Scientist: The target is a MerR family regulatory protein from Candidatus Kryptonia: MIYYIKDLALRLGVSRVTIINWEKRGFLKKPKRDKNNRRIYTDDDIREILSLVRETDYFKNLKKYRRNKKSNQTG

The starting design is a 92-residue minibinder: GEFTMEEEFIMHDVQMLIEREADSIEDALEAGEIEREDVEGLLREAARRLARKIRRILRGYSLERKLEFLQEVDDSKYLQMLYRFVKEELRR

This is the structural model for those sequences.
């Protein structure tokens, strides 16, 4: 029911640094925090963020990069 | 320094490698599979493995530039420890 930033990062296929930078830029809303100051996300938060991120040019360019990396990894 | 879009994606992949190692150790600790006193040693061993991979991924960059790819975040003390240990290994 409650998820942490590592769970979000895994589902998006991006680093936690990327998610935190999105938050700092205002692209993602700031999440609630638990008593240990860890970012927490509900199921609804995860769903909303996934939907928002997957439509961005950044995510589309990341997929192109990964596709090209596979085909061009001879050096 | 500034990063190109391709360099940002490389940095993202490097960050994910580091995060995965820290998460694995943290998960094992929470599951009782390792003891708290073993965590630092395991993080140092992971840092040695990561440094070898990172040197390959970032071949052609100076040490100073490699260190710039290792941007930390305020997230987890074990992740912060691992970043520090990786930087130490790269400086060797």
């Amino acid at each position: 029911m409650i998820y942490y930033i590592k769970d979000l990062a895994l589902r998006l296929g991006v680093s936690r640094v990327t998610i935190i930078n999105w938050e700092k830029r205002g692209f993602l809303k700031k999440p609630k925090r638990d008593k240990n100051n860890r970012r927490i996300y509900t199921d609804d938060d995860i769903r909303e963020i996934l939907s928002l991120v997957r439509e961005t040019d950044y995510f589309k360019n990341l997929k192109k990069y990964r596709r090209n990396k596979k085909s061009n990894q001879t050096g | 320094g500034e990063f190109t879009m391709e360099e940002e994606f490389i940095m993202h992949d490097v960050q994910m490698l580091i995060e995965r190692e820290a998460d694995s150790i943290e998960d094992a600790l929470e599951a009782g599979e390792i003891e708290r006193e073993d965590v630092e040693g395991l993080l140092r061993e992971a840092a040695r493995r990561l440094a070898r991979k990172i040197r390959r991924i970032l071949r052609g960059y100076s040490l100073e530039r490699k260190l710039e790819f290792l941007q930390e975040v305020d997230d987890s003390k074990y992740l912060q420890m691992l970043y520090r240990f990786v930087k130490e290994e790269l400086r060797r």

What does the site offer?

Colleague: The target presents a loop, G13 to S15, leading into a helix carrying R16, V17 and T18. Another helical patch holds Y58, N61, L62 and Y65, and basic residues include K6, R25, R66 and K69. Every structure and outcome here is computed rather than measured. The starting binder cannot be placed on the target with confidence.

Scientist: What does M5E, in the binder's first helix, do?

Colleague: M5 has no reliable contacts to begin with, and predicted affinity is essentially unchanged. The placement remains uncertain, so the starting design stays the incumbent, our best so far.

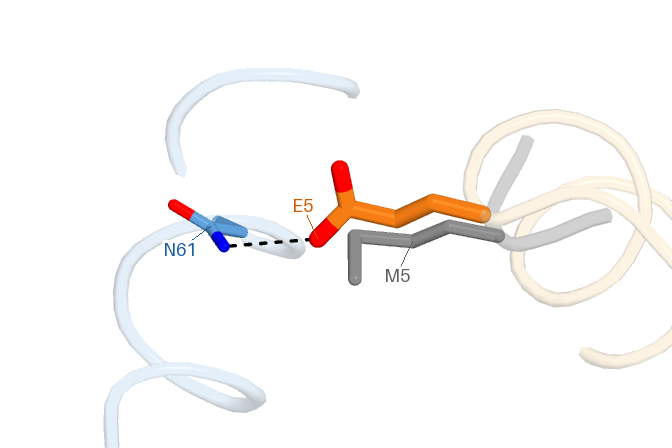
M5E near target N61, with the old side chain gray, the new one orange and the target blue. Dashes in these pictures mark polar contacts in a single prediction; the text follows the consensus of the predictions, so the two can differ.

Scientist: And H12D/V73A, in the first helix and a loop respectively?

Colleague: Neither old residue has a dependable partner. The pair is expected to enhance affinity greatly and becomes the incumbent. D12 rests against target V14, hydrogen bonds to T18 and to the side chain and backbone of S15, and forms a salt bridge with R66. A73 only grazes target V17 and I20. Aspartate plausibly anchors the helix, but the substitutions arrive together, so neither can take the credit.

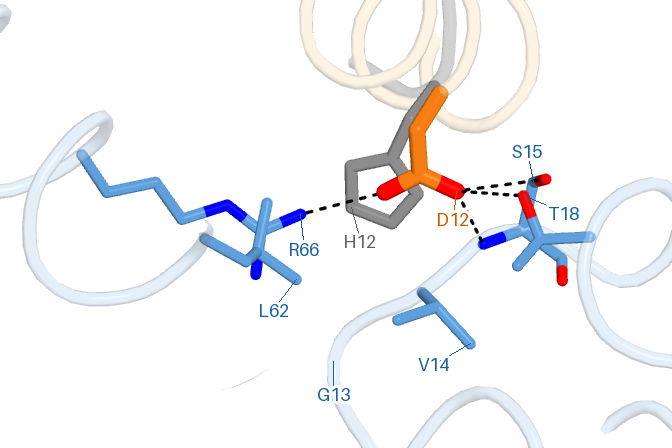
H12D among target G13, V14, S15, T18, L62 and R66.

Scientist: What about E19Q, further along the first helix?

Colleague: E19 lies against target S15 and R16 and hydrogen bonds to the backbone of R16 and V17. The modelled interaction gets weaker. Glutamine keeps all but the V17 bond. Backbone NH groups at the start of a helix probably prefer a carboxylate, with its negative charge and two accepting oxygens.

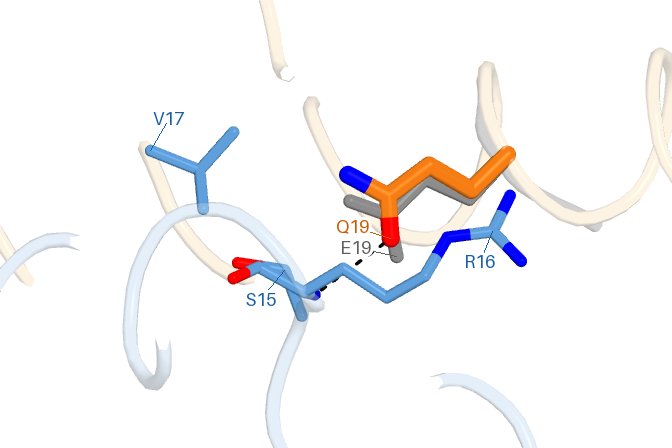
E19Q beside target S15, R16 and V17.

Scientist: How does F9A fare, in the same helix?

Colleague: F9 nestles among target Y58, N61, L62 and Y65. This variant is a poorer predicted binder. Alanine reaches only Y65, and although new contacts appear elsewhere, binder D13 loses its bonds to target Y65 and K69, and binder D27 its bridge to target K6. A methyl group likely leaves the patch underfilled.

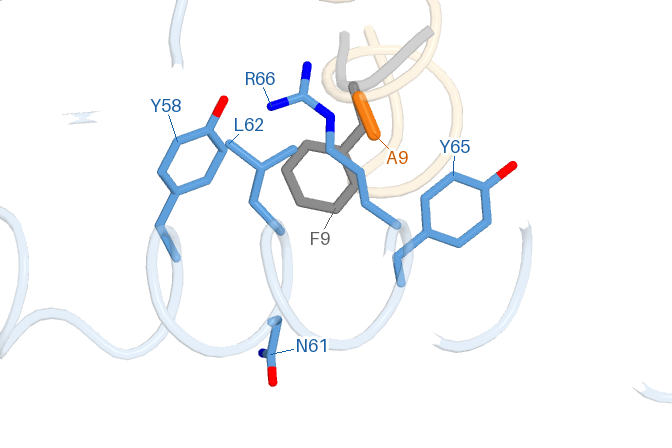
F9A with target Y58, N61, L62, Y65 and R66.

Scientist: And F9D/I10V?

Colleague: F9 occupies that patch, while its neighbor I10 touches target Y65. The calculation strongly disfavors the pair. D9 just brushes target Y65 and R66, V10 has no lasting contact, and binder M5 leaves target N61. Putting a charge on a largely nonpolar surface may be costly, though its effect cannot be separated from that of shortening I10.

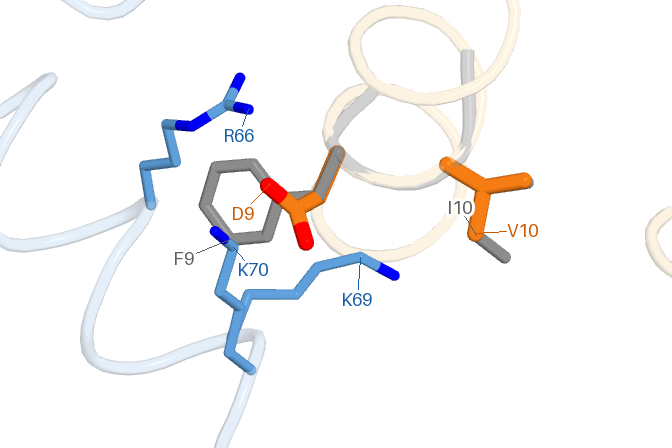
F9D/I10V, with the old binder laid onto the new pose, near target R66, K69 and K70.

Scientist: What happens with F9M?

Colleague: It replaces the same ring between target Y58, N61, L62 and Y65, and is expected to reduce affinity sharply. Methionine retains all those partners except Y58. A flexible chain may be a poor stand-in for a flat ring, but the contacts don't explain why it fares worse than alanine.

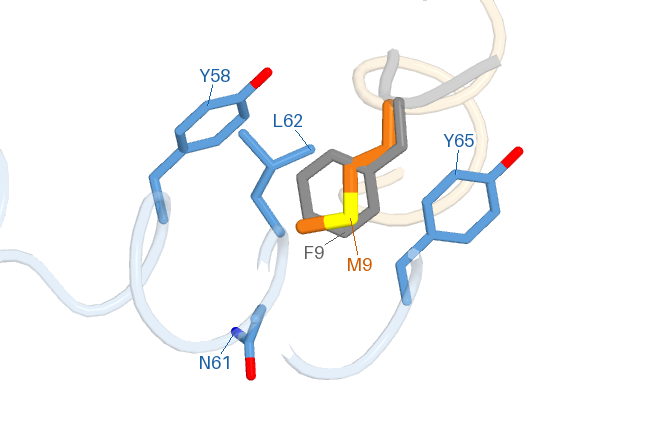
F9M against target Y58, N61, L62 and Y65.

Scientist: What about D23S, later in that helix?

Colleague: D23 forms a salt bridge with target R16. With serine, the modelled interaction weakens. S23 hydrogen bonds to R16, and binder Q15 gains a bond to target S15, but these neutral contacts apparently cannot replace the charge pair.

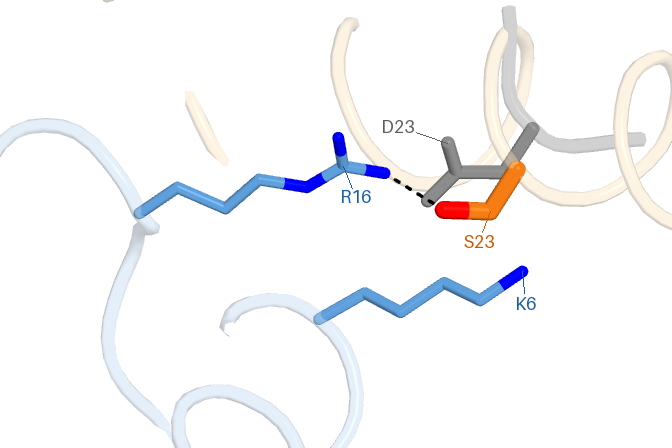
D23S near target K6 and R16.

Scientist: And M16Q, in the middle of the helix?

Colleague: M16 leans on target V14 and S15. The calculation favors this substitution, which joins H12D/V73A in the incumbent. Glutamine preserves that packing and adds a hydrogen bond to the backbone of target G13. Its amide likely suits the loop's exposed backbone while offering a reach similar to methionine's.

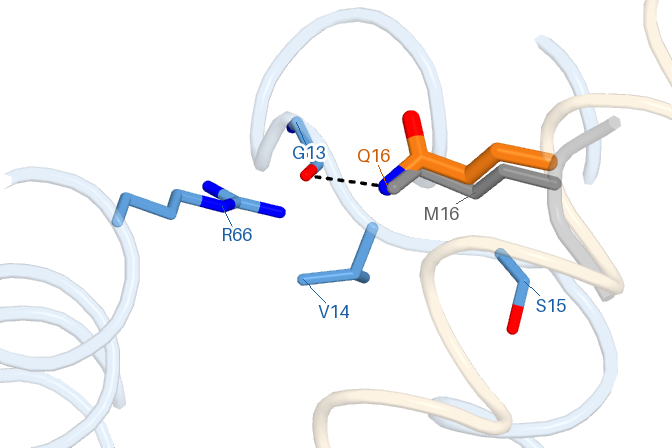
M16Q beside target G13, V14, S15 and R66.

Scientist: How does F9W compare with that incumbent?

Colleague: F9 still contacts target Y58, N61, L62 and Y65. Tryptophan makes a poorer predicted binder. It touches the same residues, but binder E6 leaves target Y65, and binder D27 loses its bridge to target K6. Perhaps the larger ring shifts how the helix sits.

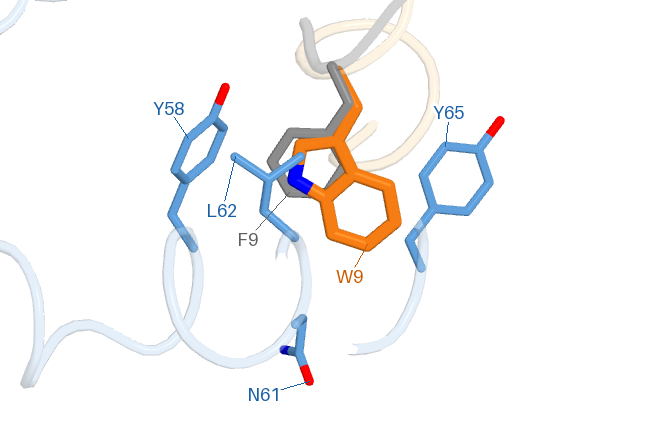
F9W among target Y58, N61, L62 and Y65.

Scientist: What does Q16H do?

Colleague: Q16 bonds to the target's G13 backbone and lies along V14 and S15. The substitution is expected to reduce affinity. Histidine keeps the packing but bonds to the S15 backbone instead. Binder D27 loses target K6, while binder D74 gains a bridge to target R39. The rigid ring probably cannot position its donor as glutamine does.

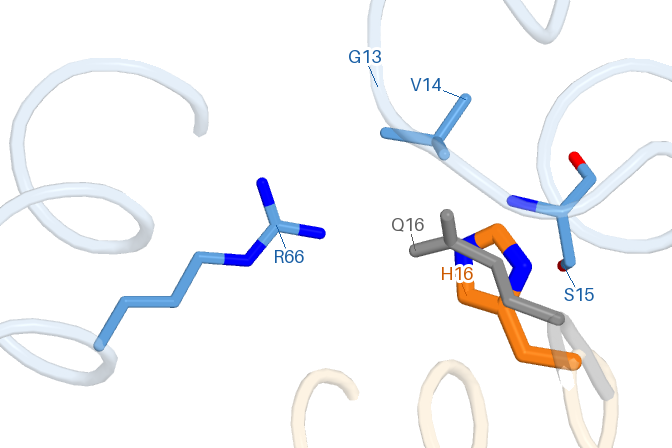
Q16H with target G13, V14, S15 and R66.

Scientist: And D12N?

Colleague: D12 touches target V14, bonds to S15 and T18, and pairs with R66. Predicted affinity stays about level, and the incumbent keeps D12. Asparagine holds the packing and hydrogen bonds without the salt bridge. Binder Q15 and Q16 gain bonds to target S15 and R66 respectively, while binder E8 loses target R25. The charge seems dispensable here, perhaps because neighbors compensate.

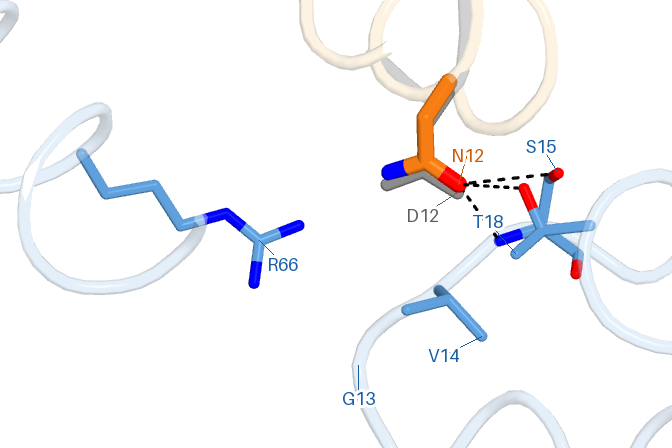
D12N among target G13, V14, S15, T18 and R66.

Scientist: What about D23Q?

Colleague: D23 is paired with target R16, and this replacement is disfavored by the calculation. Q23 merely skims target K6, and binder D27's bridge to that lysine disappears. Together with serine, this suggests that position 23 needs negative charge beyond simple polarity.

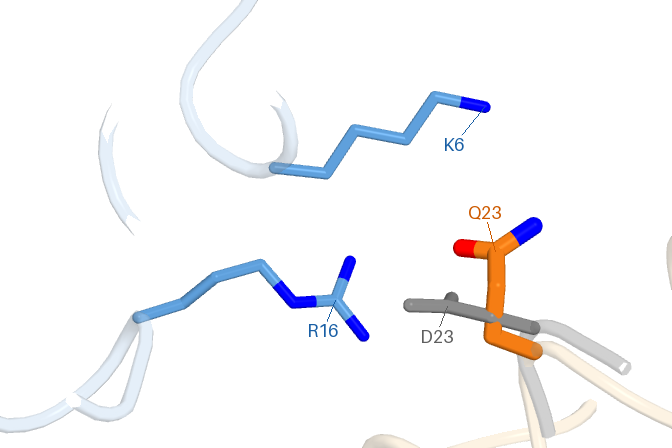
D23Q near target K6 and R16.

Scientist: How does E19Y turn out?

Colleague: E19 sits by target S15, bonding to the backbone of R16 and V17. The modelled interaction gets much weaker, and the binder no longer has a trustworthy placement. There are thus no new contacts to interpret, but a bulky neutral ring presumably cannot cap the target helix as glutamate does.

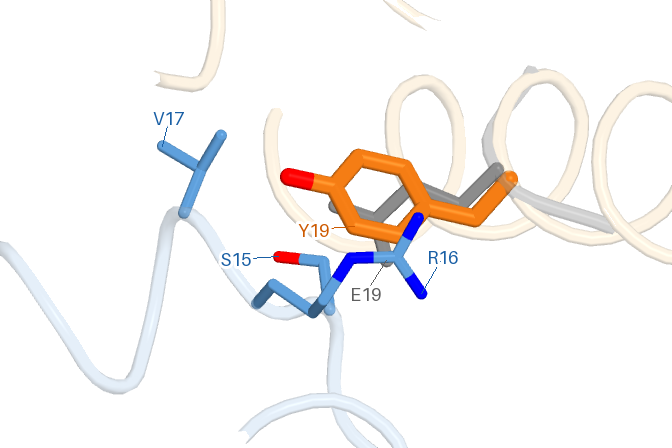
E19Y, laid onto the earlier design's pose, beside target S15, R16 and V17.

Scientist: And E8F/Q16M, both in the first helix?

Colleague: E8 forms a salt bridge with target R25, and Q16 bonds to the target's G13 backbone. The combination is a poorer predicted binder. F8 settles against target Y58, while M16 touches target G13, V14 and S15 without a hydrogen bond. Binder D13 trades its bond to target Y65 for a bridge to R66. Either substitution could be responsible, since each gives up a polar link.

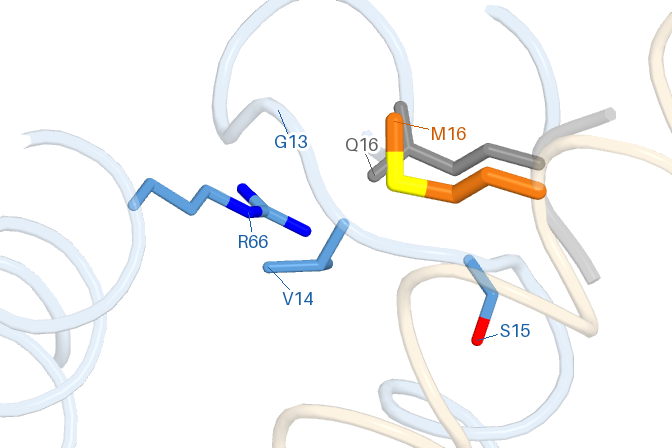
Q16M, from E8F/Q16M, with target G13, V14, S15 and R66.

Scientist: What does Q15N do, next door?

Colleague: Q15 rests on target V17. The calculation has no real preference, so the incumbent stands. Asparagine still reaches V17, suggesting that this contact tolerates a shorter amide.

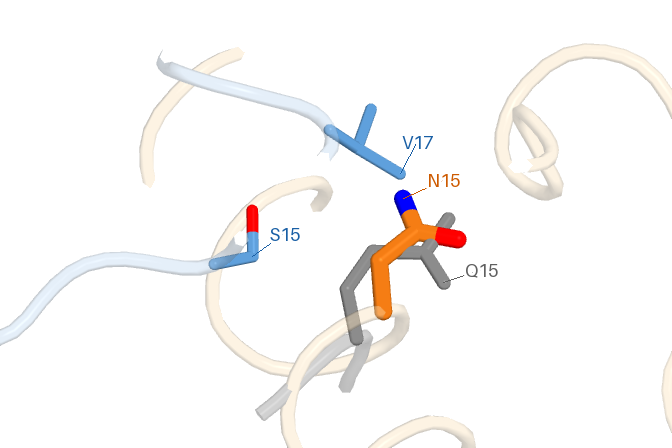
Q15N beside target S15 and V17.

Scientist: And E6L, near the start of the helix?

Colleague: E6 lies against target Y65. The modelled interaction gets stronger, and E6L enters the incumbent. Leucine touches the same tyrosine, so no new partner explains the gain. A nonpolar side chain probably suits the aromatic ring better than a charged one.

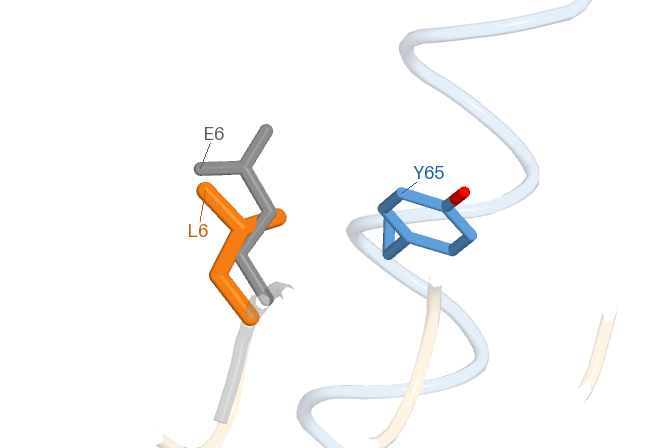
E6L against target Y65.

Scientist: What happens with E19M?

Colleague: In this incumbent, E19 has a salt bridge to target R16 as well as its packing and its backbone bonds to R16 and V17. Methionine is expected to reduce affinity greatly, and the binding position becomes uncertain. Similar length is apparently not enough without oxygens to accept those bonds.

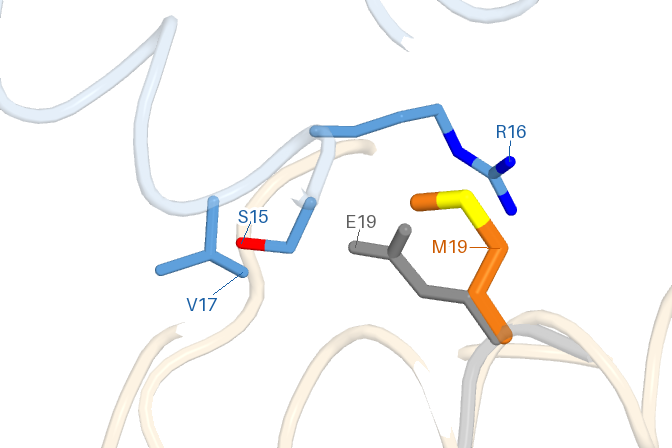
E19M, laid onto the earlier design's pose, near target S15, R16 and V17.

Scientist: And Q16M by itself?

Colleague: Q16 still bonds to target G13 and touches V14 and S15. The reversion is disfavored by the calculation. Methionine contacts all three but loses the hydrogen bond, and a new bridge from binder D13 to target R66 does not rescue it. This supports a role for the G13 bond, and suggests Q16M could account for the E8F/Q16M result.

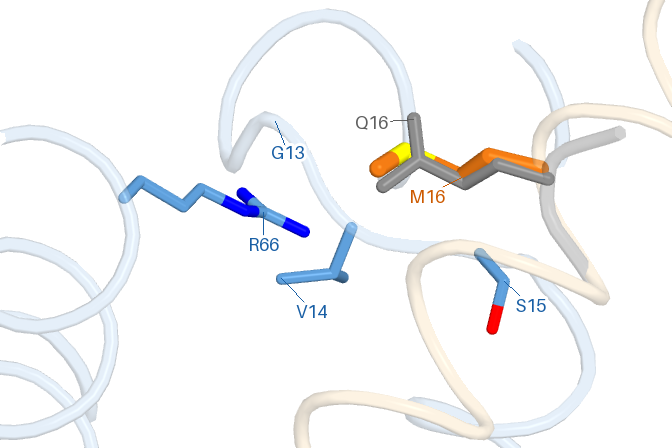
Q16M beside target G13, V14, S15 and R66.

Scientist: Which design comes out best overall?

Colleague: E6L/H12D/M16Q/V73A is a far better predicted binder than the start, with a confidently modelled interface: GEFTMLEEFIMDDVQQLIEREADSIEDALEAGEIEREDVEGLLREAARRLARKIRRILRGYSLERKLEFLQEADDSKYLQMLYRFVKEELRR

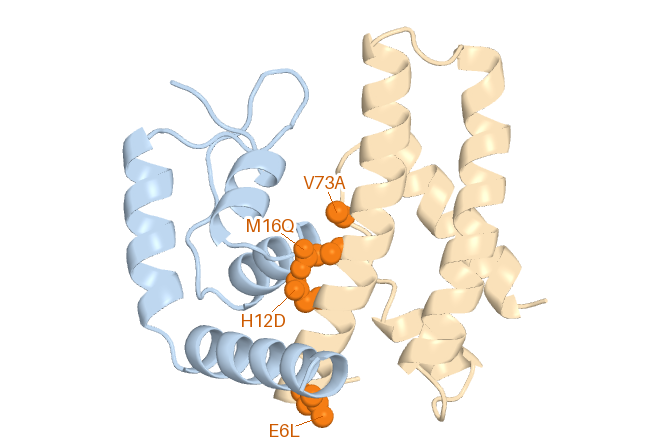
The whole final complex, with the target pale blue, the binder pale orange and side chains that differ from the start as orange spheres.

Scientist: So what does this target want from a binder?

Colleague: The predictions favor one helix that combines nonpolar packing with well-placed hydrogen bonds. At one end, they prefer binder L6 against target Y65, and binder F9 among target Y58, N61, L62 and Y65. In the middle, they favor aspartate or asparagine at binder position 12 for target S15 and T18, glutamine at 16 for the target's G13 backbone, and glutamate at 19 for the target's R16 and V17 backbone. Either amide serves at 15. Further along, they prefer binder D23 facing target R16.

Binder E8, D13, D27 and D75 also pair with target R25, K69, K6 and R16 respectively, though no variant isolates their value. The predictions argue against shrinking, enlarging or replacing the ring of binder F9, against methionine or histidine at 16, and against removing the charge at 19 or 23, above all by putting methionine or tyrosine at 19.